Q: The target is the ATPase inhibitor subunit zeta from Inquilinus, with this sequence: MTSLDSRERAIEAAFQHDQETAFRIRTRRDRLLGFWAAELIGFAGAVADAYAADLVAEGVEQRQGSAIARKVRHDLAAHGVSLSAHRLGRKIDALERLARQQVMDESGALAKE
The starting design is an 80-residue minibinder: SRAAIRMRIALAERNLEVYREAERRGAGTDPQAIALIKLALGAIERGMSMLVRAGASPDSPEMRQLKSLMEEVEAIIRRQ

The predicted pose of the binder on its target:
């Protein structure tokens, strides 16, 4: 195996890992967003779980982040919770940062095992 | 895709299962239980819409399953 071939394999493996990590972060973000929105609506327990699962499913189907934001705003408004697109966007950004930290911490723990 | 439609079916089935558990406890009219029915209905409607857009036969296995779940939701609503 040449030095160039080894480098190409490393680049490809890193790309595949990055794609998996991005998916895990996005999925975690949408689940966290679902629980946050469920709390504002007043859903608890199994209903909060169901709402979050529905939101994760929407995110898997829709690649554009704007679709998730529109759905959450619509659901909040339907339950009497008014939130601007701007403030919701900031919340989604914050939850993405949290999701990234959680996923990275989990990946580091798995690598040590 | 078929995976996304099957995900919607699984969500509806789970939500109805949780609803039936609440109903057995006598909590079938609680707002939380009603929310489960609404979530199940939404998942069923989304799955049907996805199948129609995909050109699926009205007799496809997924469509039959969704129709059966819809009948269950309708029965629950009638006994409310």
């Amino acid at each position: 195996m040449t030095s160039l071939d080894s480098r190409e394999r490393a680049i490809e493996a890193a790309f595949q890992h990055d794609q998996e990590t991005a998916f895990r972060i996005r999925t975690r973000r949408d689940r966290l967003l679902g629980f946050w929105a469920a709390e504002l609506i007043g859903f608890a327990g199994a209903v909060a779980d169901a709402y979050a699962a529905d939101l994760v499913a929407e995110g898997v189907e829709q690649r554009q982040g704007s679709a998730i934001a529109r759905k959450v705003r619509h659901d909040l408004a339907a339950h009497g919770v008014s939130l601007s697109a701007h403030r919701l966007g900031r919340k989604i950004d914050a939850l993405e940062r949290l999701a990234r930290q959680q996923v990275m911490d989990e990946s580091g723990a798995l690598a040590k095992e | 895709s078929r995976a996304a439609i099957r995900m919607r079916i699984a969500l509806a089935e789970r939500n109805l299962e949780v609803y039936r558990e609440a109903e057995r406890r006598g909590a079938g009219t609680d707002p939380q239980a009603i929310a489960l029915i609404k979530l199940a209905l939404g998942a069923i409607e989304r799955g049907m819409s996805m199948l129609v857009r995909a050109g699926a036969s009205p007799d496809s296995p997924e469509m039959r399953q969704l129709k059966s779940l819809m009948e269950e939701v309708e029965a629950i609503i009638r006994r409310q």
Where do they meet?

A: At a mostly helical site on the target. F43, V47, A50 and Y51 form a largely nonpolar patch, followed by a stretch where A53, A57 and V60 lie among the acidic D54, E58 and E61. The binder faces it with its first two helices. All structures and binding effects here are model predictions, not experimental findings.

Q: The first trial edits the binder from Q to E at position 32 and S to A at position 49. What happens to complex formation?

A: It is predicted to be disfavoured, so the starting sequence remains the working design. On helix 2, Q32 hydrogen-bonds to the backbone of target G42 and rests against V47. E32 keeps only the V47 contact, plausibly because glutamate cannot donate a hydrogen bond. Position 49 has no lasting target contact either way, though its share is unknown.

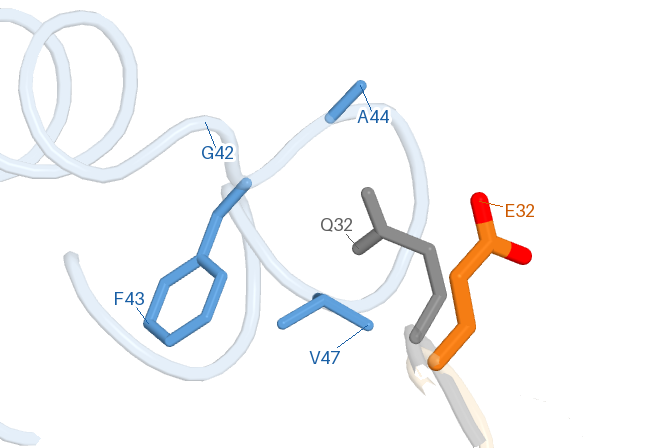
Q to E at position 32 near target G42, F43, A44 and V47, with the old side chain gray, the new one orange and target residues blue. Throughout, dashed lines are the polar contacts of just the one model drawn; the text counts only contacts that most of the models share.

Q: With A to E at position 27 and E to R at position 62, how would the binder fare?

A: Likely better, and both edits enter the working design. Binder position 27 is in a loop and position 62 in helix 3. Neither touches the target steadily before or after, so contacts do not explain the gain.

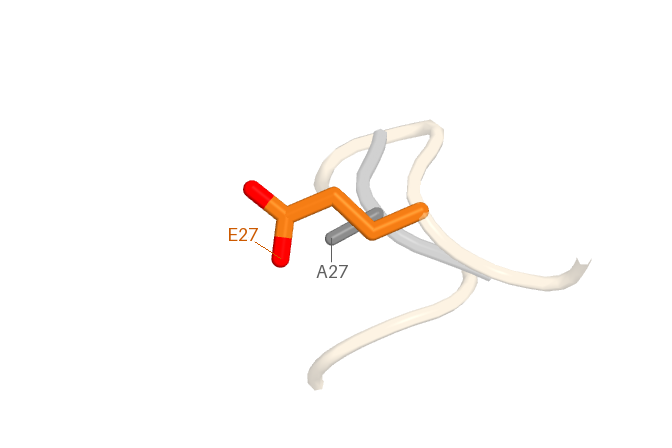
A to E at position 27, with no target residue near enough to draw.

Q: Characterise the outcome of A to Y at position 4 with R to Y at position 8.

A: Predicted binding is essentially unchanged, and the edits are not kept. On helix 1, R8 gives up salt bridges to target D54, E58 and E61 and its contact with A57, while Y8 lies against E61 and hydrogen-bonds to it. Y4 retains the E61 contact of A4, reaches V60 and hydrogen-bonds to R63. Binder L11 and N15 also engage target D54, and Q32 bonds to the A44 backbone. These gains may offset the lost charge pairing.

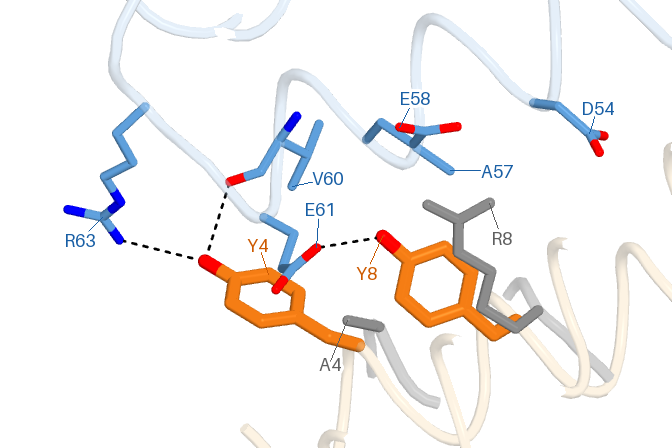
R to Y at position 8 and A to Y at position 4, with target D54, A57, E58, V60, E61 and R63.

Q: Would A to G at position 4 and L to V at position 11 make binding worse or better?

A: Much worse, by prediction, so both are dropped. G4 loses the contact that A4 makes with target E61, while V11 touches A53 as L11 does. Glycine and valine both favour helices less than the residues they replace, so helix 1 may suffer from either edit.

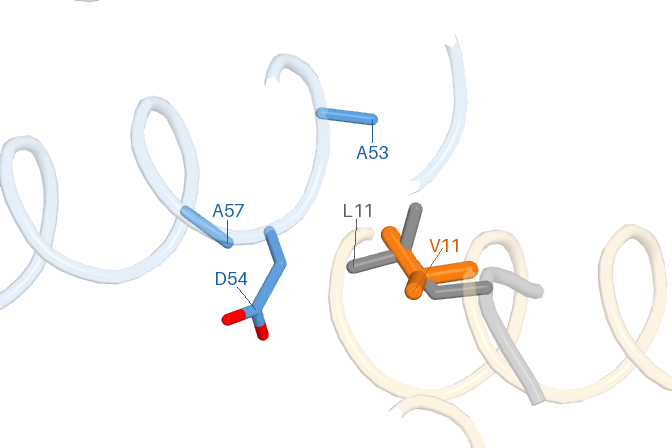
L to V at position 11, with target A53, D54 and A57.

Q: True or false: L to W at position 39 would boost affinity.

A: False; predicted affinity falls sharply, and leucine stays. In the working design, L39 on helix 2 sits against target A50, Y51 and D54. W39 keeps A50 and Y51, leaves D54 and reaches F43 and V47, while binder V18 meets target A46. Despite the added contacts, the large double ring may be too bulky to let the helices settle together.

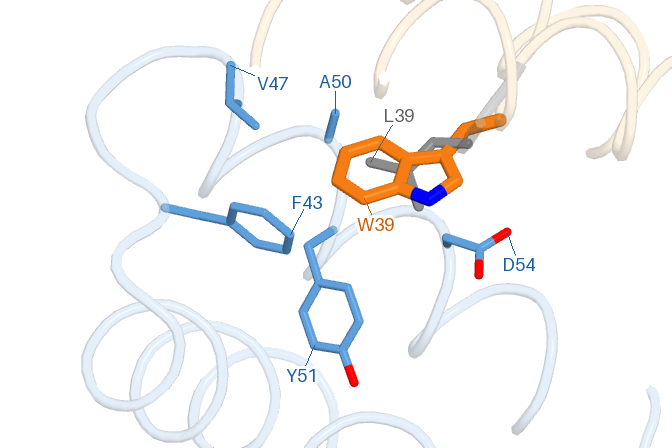
L to W at position 39, with target F43, V47, A50, Y51 and D54.

Q: Does L to Y at position 11 with M to K at position 50 improve on the working design?

A: No, predicted binding declines steeply, and neither is kept. Y11 extends from target A53 to A50 and D54, hydrogen-bonding to the A50 backbone. K50 adds a salt bridge to E61, which M50 simply rests against. However, binder R8 loses A57, L39 loses D54, and R46 ends up near the like-charged target K71. The new interactions seem to come at the expense of the surrounding fit.

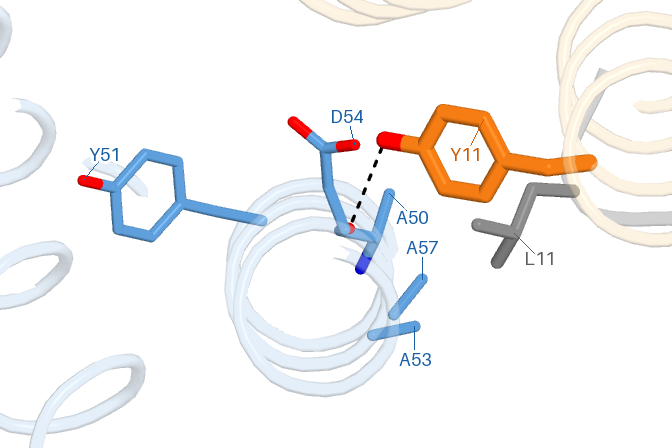
L to Y at position 11, with target A50, Y51, A53, D54 and A57.

Q: Predict the effect of L to F at position 39 on complex formation.

A: It is predicted to be favoured, and F39 joins the working design. The ring keeps leucine's contacts with target A50 and Y51 and trades D54 for F43. Nearby, binder A35 shifts from F43 to V47, and L36 gains A46. Given the tryptophan result, a single ring seems the size that fills this partly aromatic patch without crowding it.

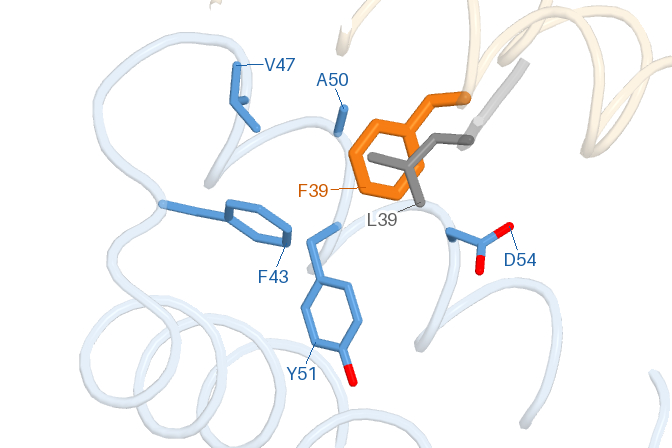
L to F at position 39, with target F43, V47, A50, Y51 and D54.

Q: How would the binder fare with A to I at position 3 and F to L at position 39?

A: Likely worse, so the working design stands. Position 3, on helix 1, has no steady target contact with either residue. L39 swaps target F43 back for D54, while binder A35 loses V47 and L36 loses A46. Since this undoes an edit that helps on its own, losing the ring is the likelier cause.

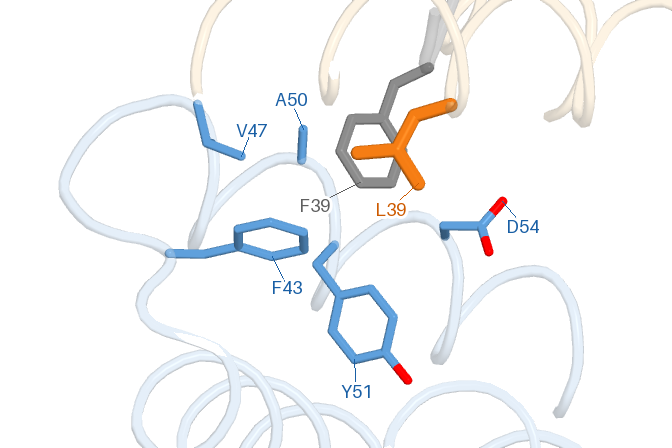
F to L at position 39, with target F43, V47, A50, Y51 and D54.

Q: What is the outcome of R to E at position 2 with M to L at position 7?

A: Predicted binding is about the same, and neither is adopted. Position 2 stays clear of the target. M7 lies across target V56, A57 and V60, and L7 keeps the latter two. Binder F39 exchanges F43 for D54, and R46 gains a salt bridge to E58. These look like minor rearrangements that balance out.

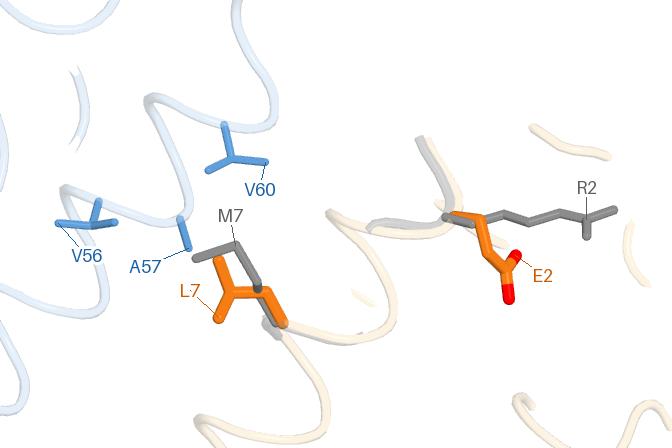
M to L at position 7 and R to E at position 2, with target V56, A57 and V60.

Q: Would R to I at position 8 make the binder worse or better?

A: Far worse in the prediction, so arginine stays. I8 still touches target A57 but cannot form salt bridges with D54, E58 and E61. Binder R46 picks up D54 and A57, and F39 picks up D54, but A4, M7 and L36 each lose contact with part of the site. This acidic cluster seems to need a polar partner, and isoleucine lacks even the hydrogen bond that tyrosine offers.

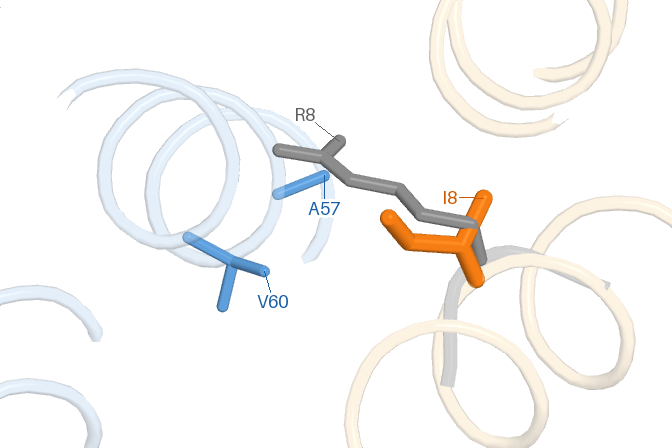
R to I at position 8, with the old binder laid onto the new pose and target A57 and V60 drawn.

Q: True or false: A to I at position 3 with L to A at position 11 would raise affinity.

A: True, predicted affinity goes up, and both edits enter the working design. This time I3 reaches target V60, while A11 only grazes A53, where L11 sits against it. Binder A4 also gains V60, F39 gains D54, and R46 forms a salt bridge with E58. A smaller residue at position 11 may let helix 1 settle so that its start meets V60, but the pair's effects cannot be separated.

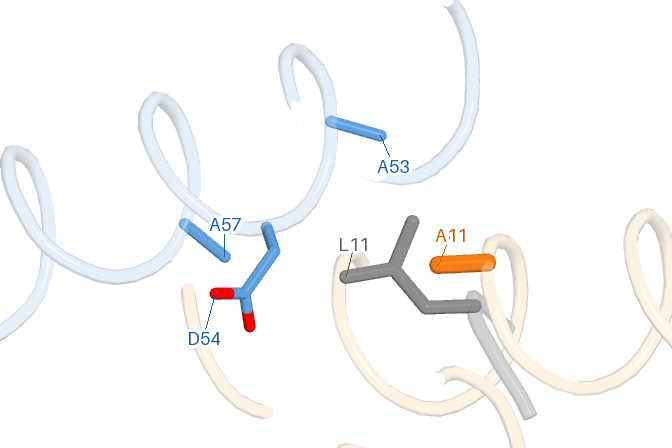
L to A at position 11, with target A53, D54 and A57.

Q: Does M to L at position 7, on its own, improve binding?

A: No, predicted binding is on a par, and methionine stays. Leucine again covers target A57 and V60 but misses V56, and binder R46 loses its salt bridge to E58. Either nonpolar side chain appears adequate for this surface.

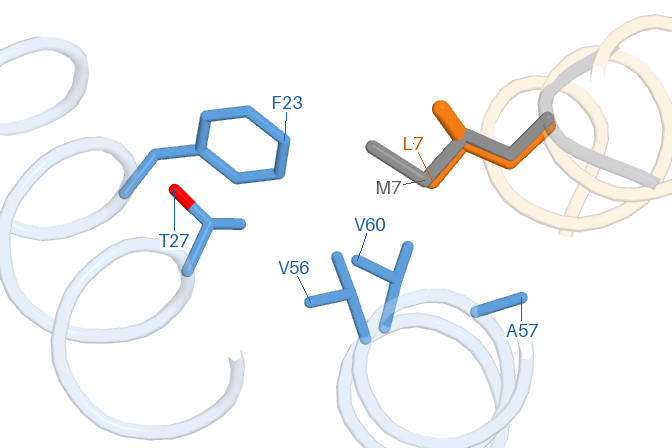
M to L at position 7, with target F23, T27, V56, A57 and V60.

Q: What do R to K at position 8 and Q to L at position 32 do to complex formation?

A: It is predicted to be strongly disfavoured, and both are discarded. In the working design, R8 pairs with target D54, E58 and E61, while Q32 just brushes V47. The edited binder has no reliable placement, so its contacts cannot be read. Lysine keeps the charge but lacks arginine's broad hydrogen-bonding tip, which may matter, although L32 could also contribute.

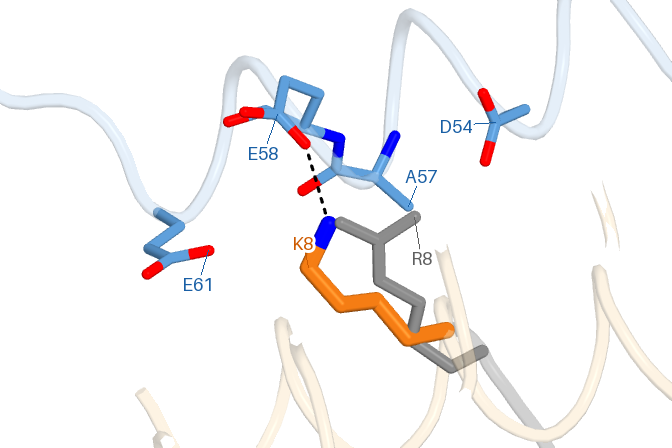
R to K at position 8, with target D54, A57, E58 and E61.

Q: How would A to V at position 11 with L to Y at position 36 compare with the working design?

A: Likely far worse, so neither is carried forward. Beforehand, A11 skims target A53 and L36 lies against A46 and V47. Afterwards, the binding arrangement is too uncertain to interpret. Both edits add bulk opposite small target residues, so crowding is possible at either place.

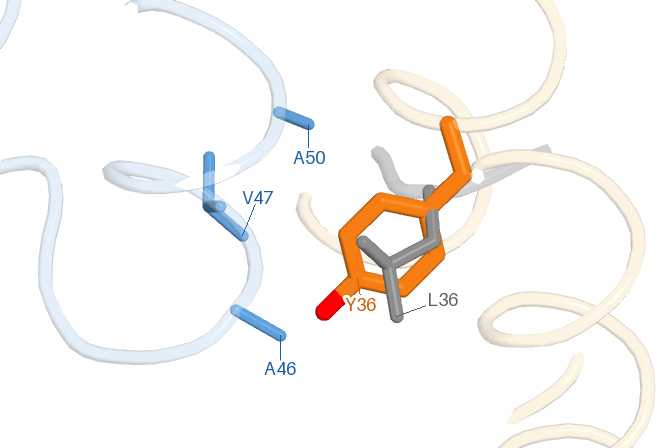
L to Y at position 36, with target A46, V47 and A50.

Q: Characterise the outcome of A to F at position 35 with F to K at position 39.

A: Predicted binding is severely impaired, and the working design stands. A35 sits against target V47, and F39 covers F43, A50, Y51 and D54. No dependable complex emerges with the edits. A charge on the nonpolar patch is a plausible cost, and a ring at position 35 may not fit.

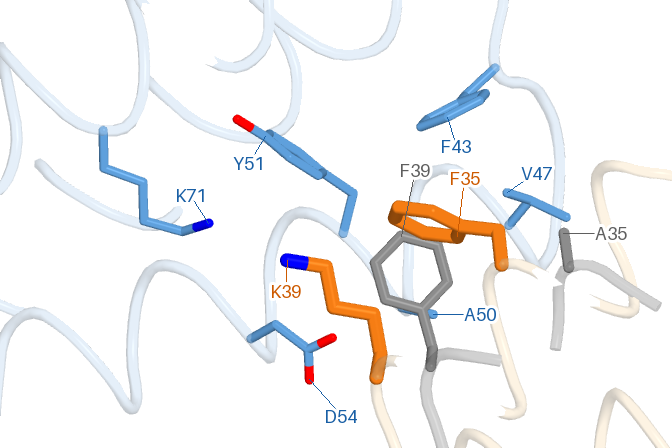
F to K at position 39 and A to F at position 35, with target F43, V47, A50, Y51, D54 and K71.

Q: Is the binder worse or better with R to K at position 8 and M to N at position 50?

A: Much worse, as modelled, and both are dropped. K8 pairs with target E58 and E61 but lacks arginine's contacts with D54 and A57. N50 hydrogen-bonds to E61 where M50 leans on it. Binder R14 gains a salt bridge and other contacts with target D49, but I3, A35 and L36 lose V60, V47 and A46 respectively. The pattern suggests a shifted binder with poorer nonpolar packing, though neither edit is isolated.

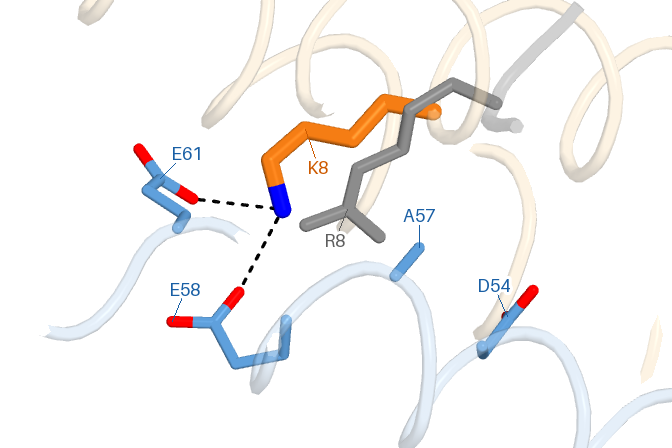
R to K at position 8, with target D54, A57, E58 and E61.

Q: True or false: F to R at position 39 would increase affinity.

A: False; predicted affinity drops greatly, and phenylalanine stays. Where F39 covers target F43, A50, Y51 and D54, R39 leaves the binder without a trustworthy placement. Although the acidic D54 is nearby, this position apparently needs nonpolar packing more than a positive charge.

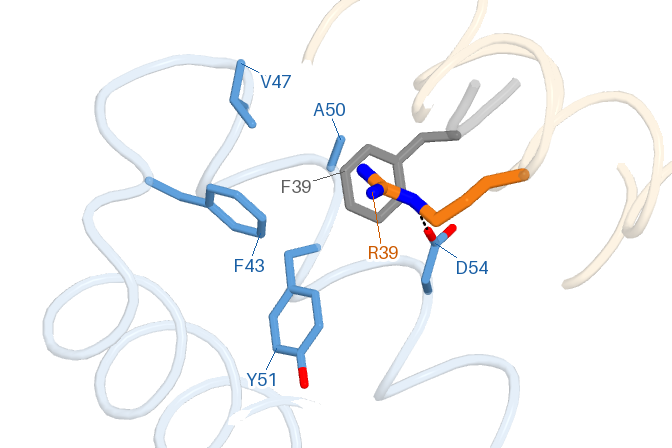
F to R at position 39, with target F43, V47, A50, Y51 and D54.

Q: Does F to L at position 39 with R to Y at position 46 give improved binding?

A: No, predicted binding declines heavily, and neither is kept. The edits remove the ring facing target F43 and Y51 and the charge that pairs R46 with E58 and E61. The resulting complex is too uncertain to show new contacts. Leucine at position 39 allows a defined complex in earlier designs, so losing R46 may add to the damage.

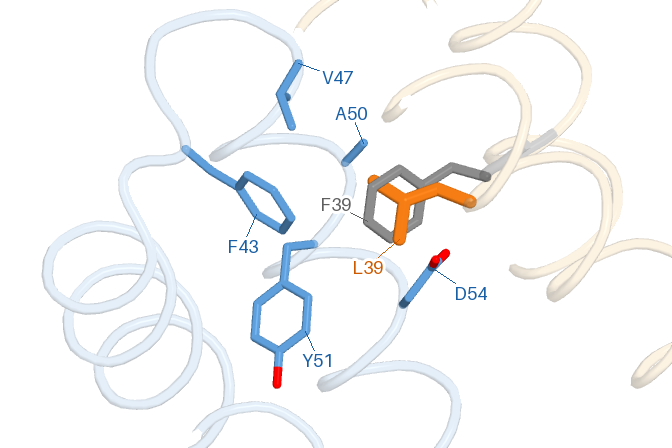
F to L at position 39, with target F43, V47, A50, Y51 and D54.

Q: Which design is best overall?

A: The one carrying A to I at position 3, L to A at position 11, A to E at position 27, L to F at position 39 and E to R at position 62. It is predicted to bind far better than the start, with a confidently modelled interface.
Its sequence is: SRIAIRMRIAAAERNLEVYREAERRGEGTDPQAIALIKFALGAIERGMSMLVRAGASPDSPRMRQLKSLMEEVEAIIRRQ

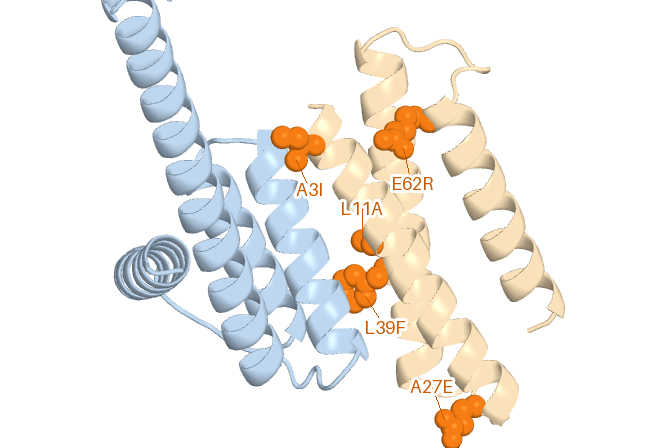
The whole final complex, with the target pale blue, the binder pale orange and side chains that differ from the start as orange spheres.

Q: What does this target want from a binder?

A: The predictions favour nonpolar side chains of fitting size alongside positive charge for the acidic cluster. Binder F39 suits the patch around target F43, A50 and Y51, supported by A35 and L36 near V47. Leucine at position 39 does less well, and tryptophan or arginine does far worse.

Binder R8 pairs with target D54, E58 and E61, joined by R46 at E58 and E61, and by R53 and the nonpolar M50 at E61. Isoleucine at position 8 is strongly disfavoured, as are both pairs of edits that put lysine there. Tyrosine breaks even alongside Y4.

Around target A57 and V60, the predictions accept methionine or leucine at position 7 and favour I3 together with a small A11. They argue against the tested combinations that put glycine at position 4, valine or tyrosine at position 11, or rings at positions 35 and 36, although those edits are never tried singly.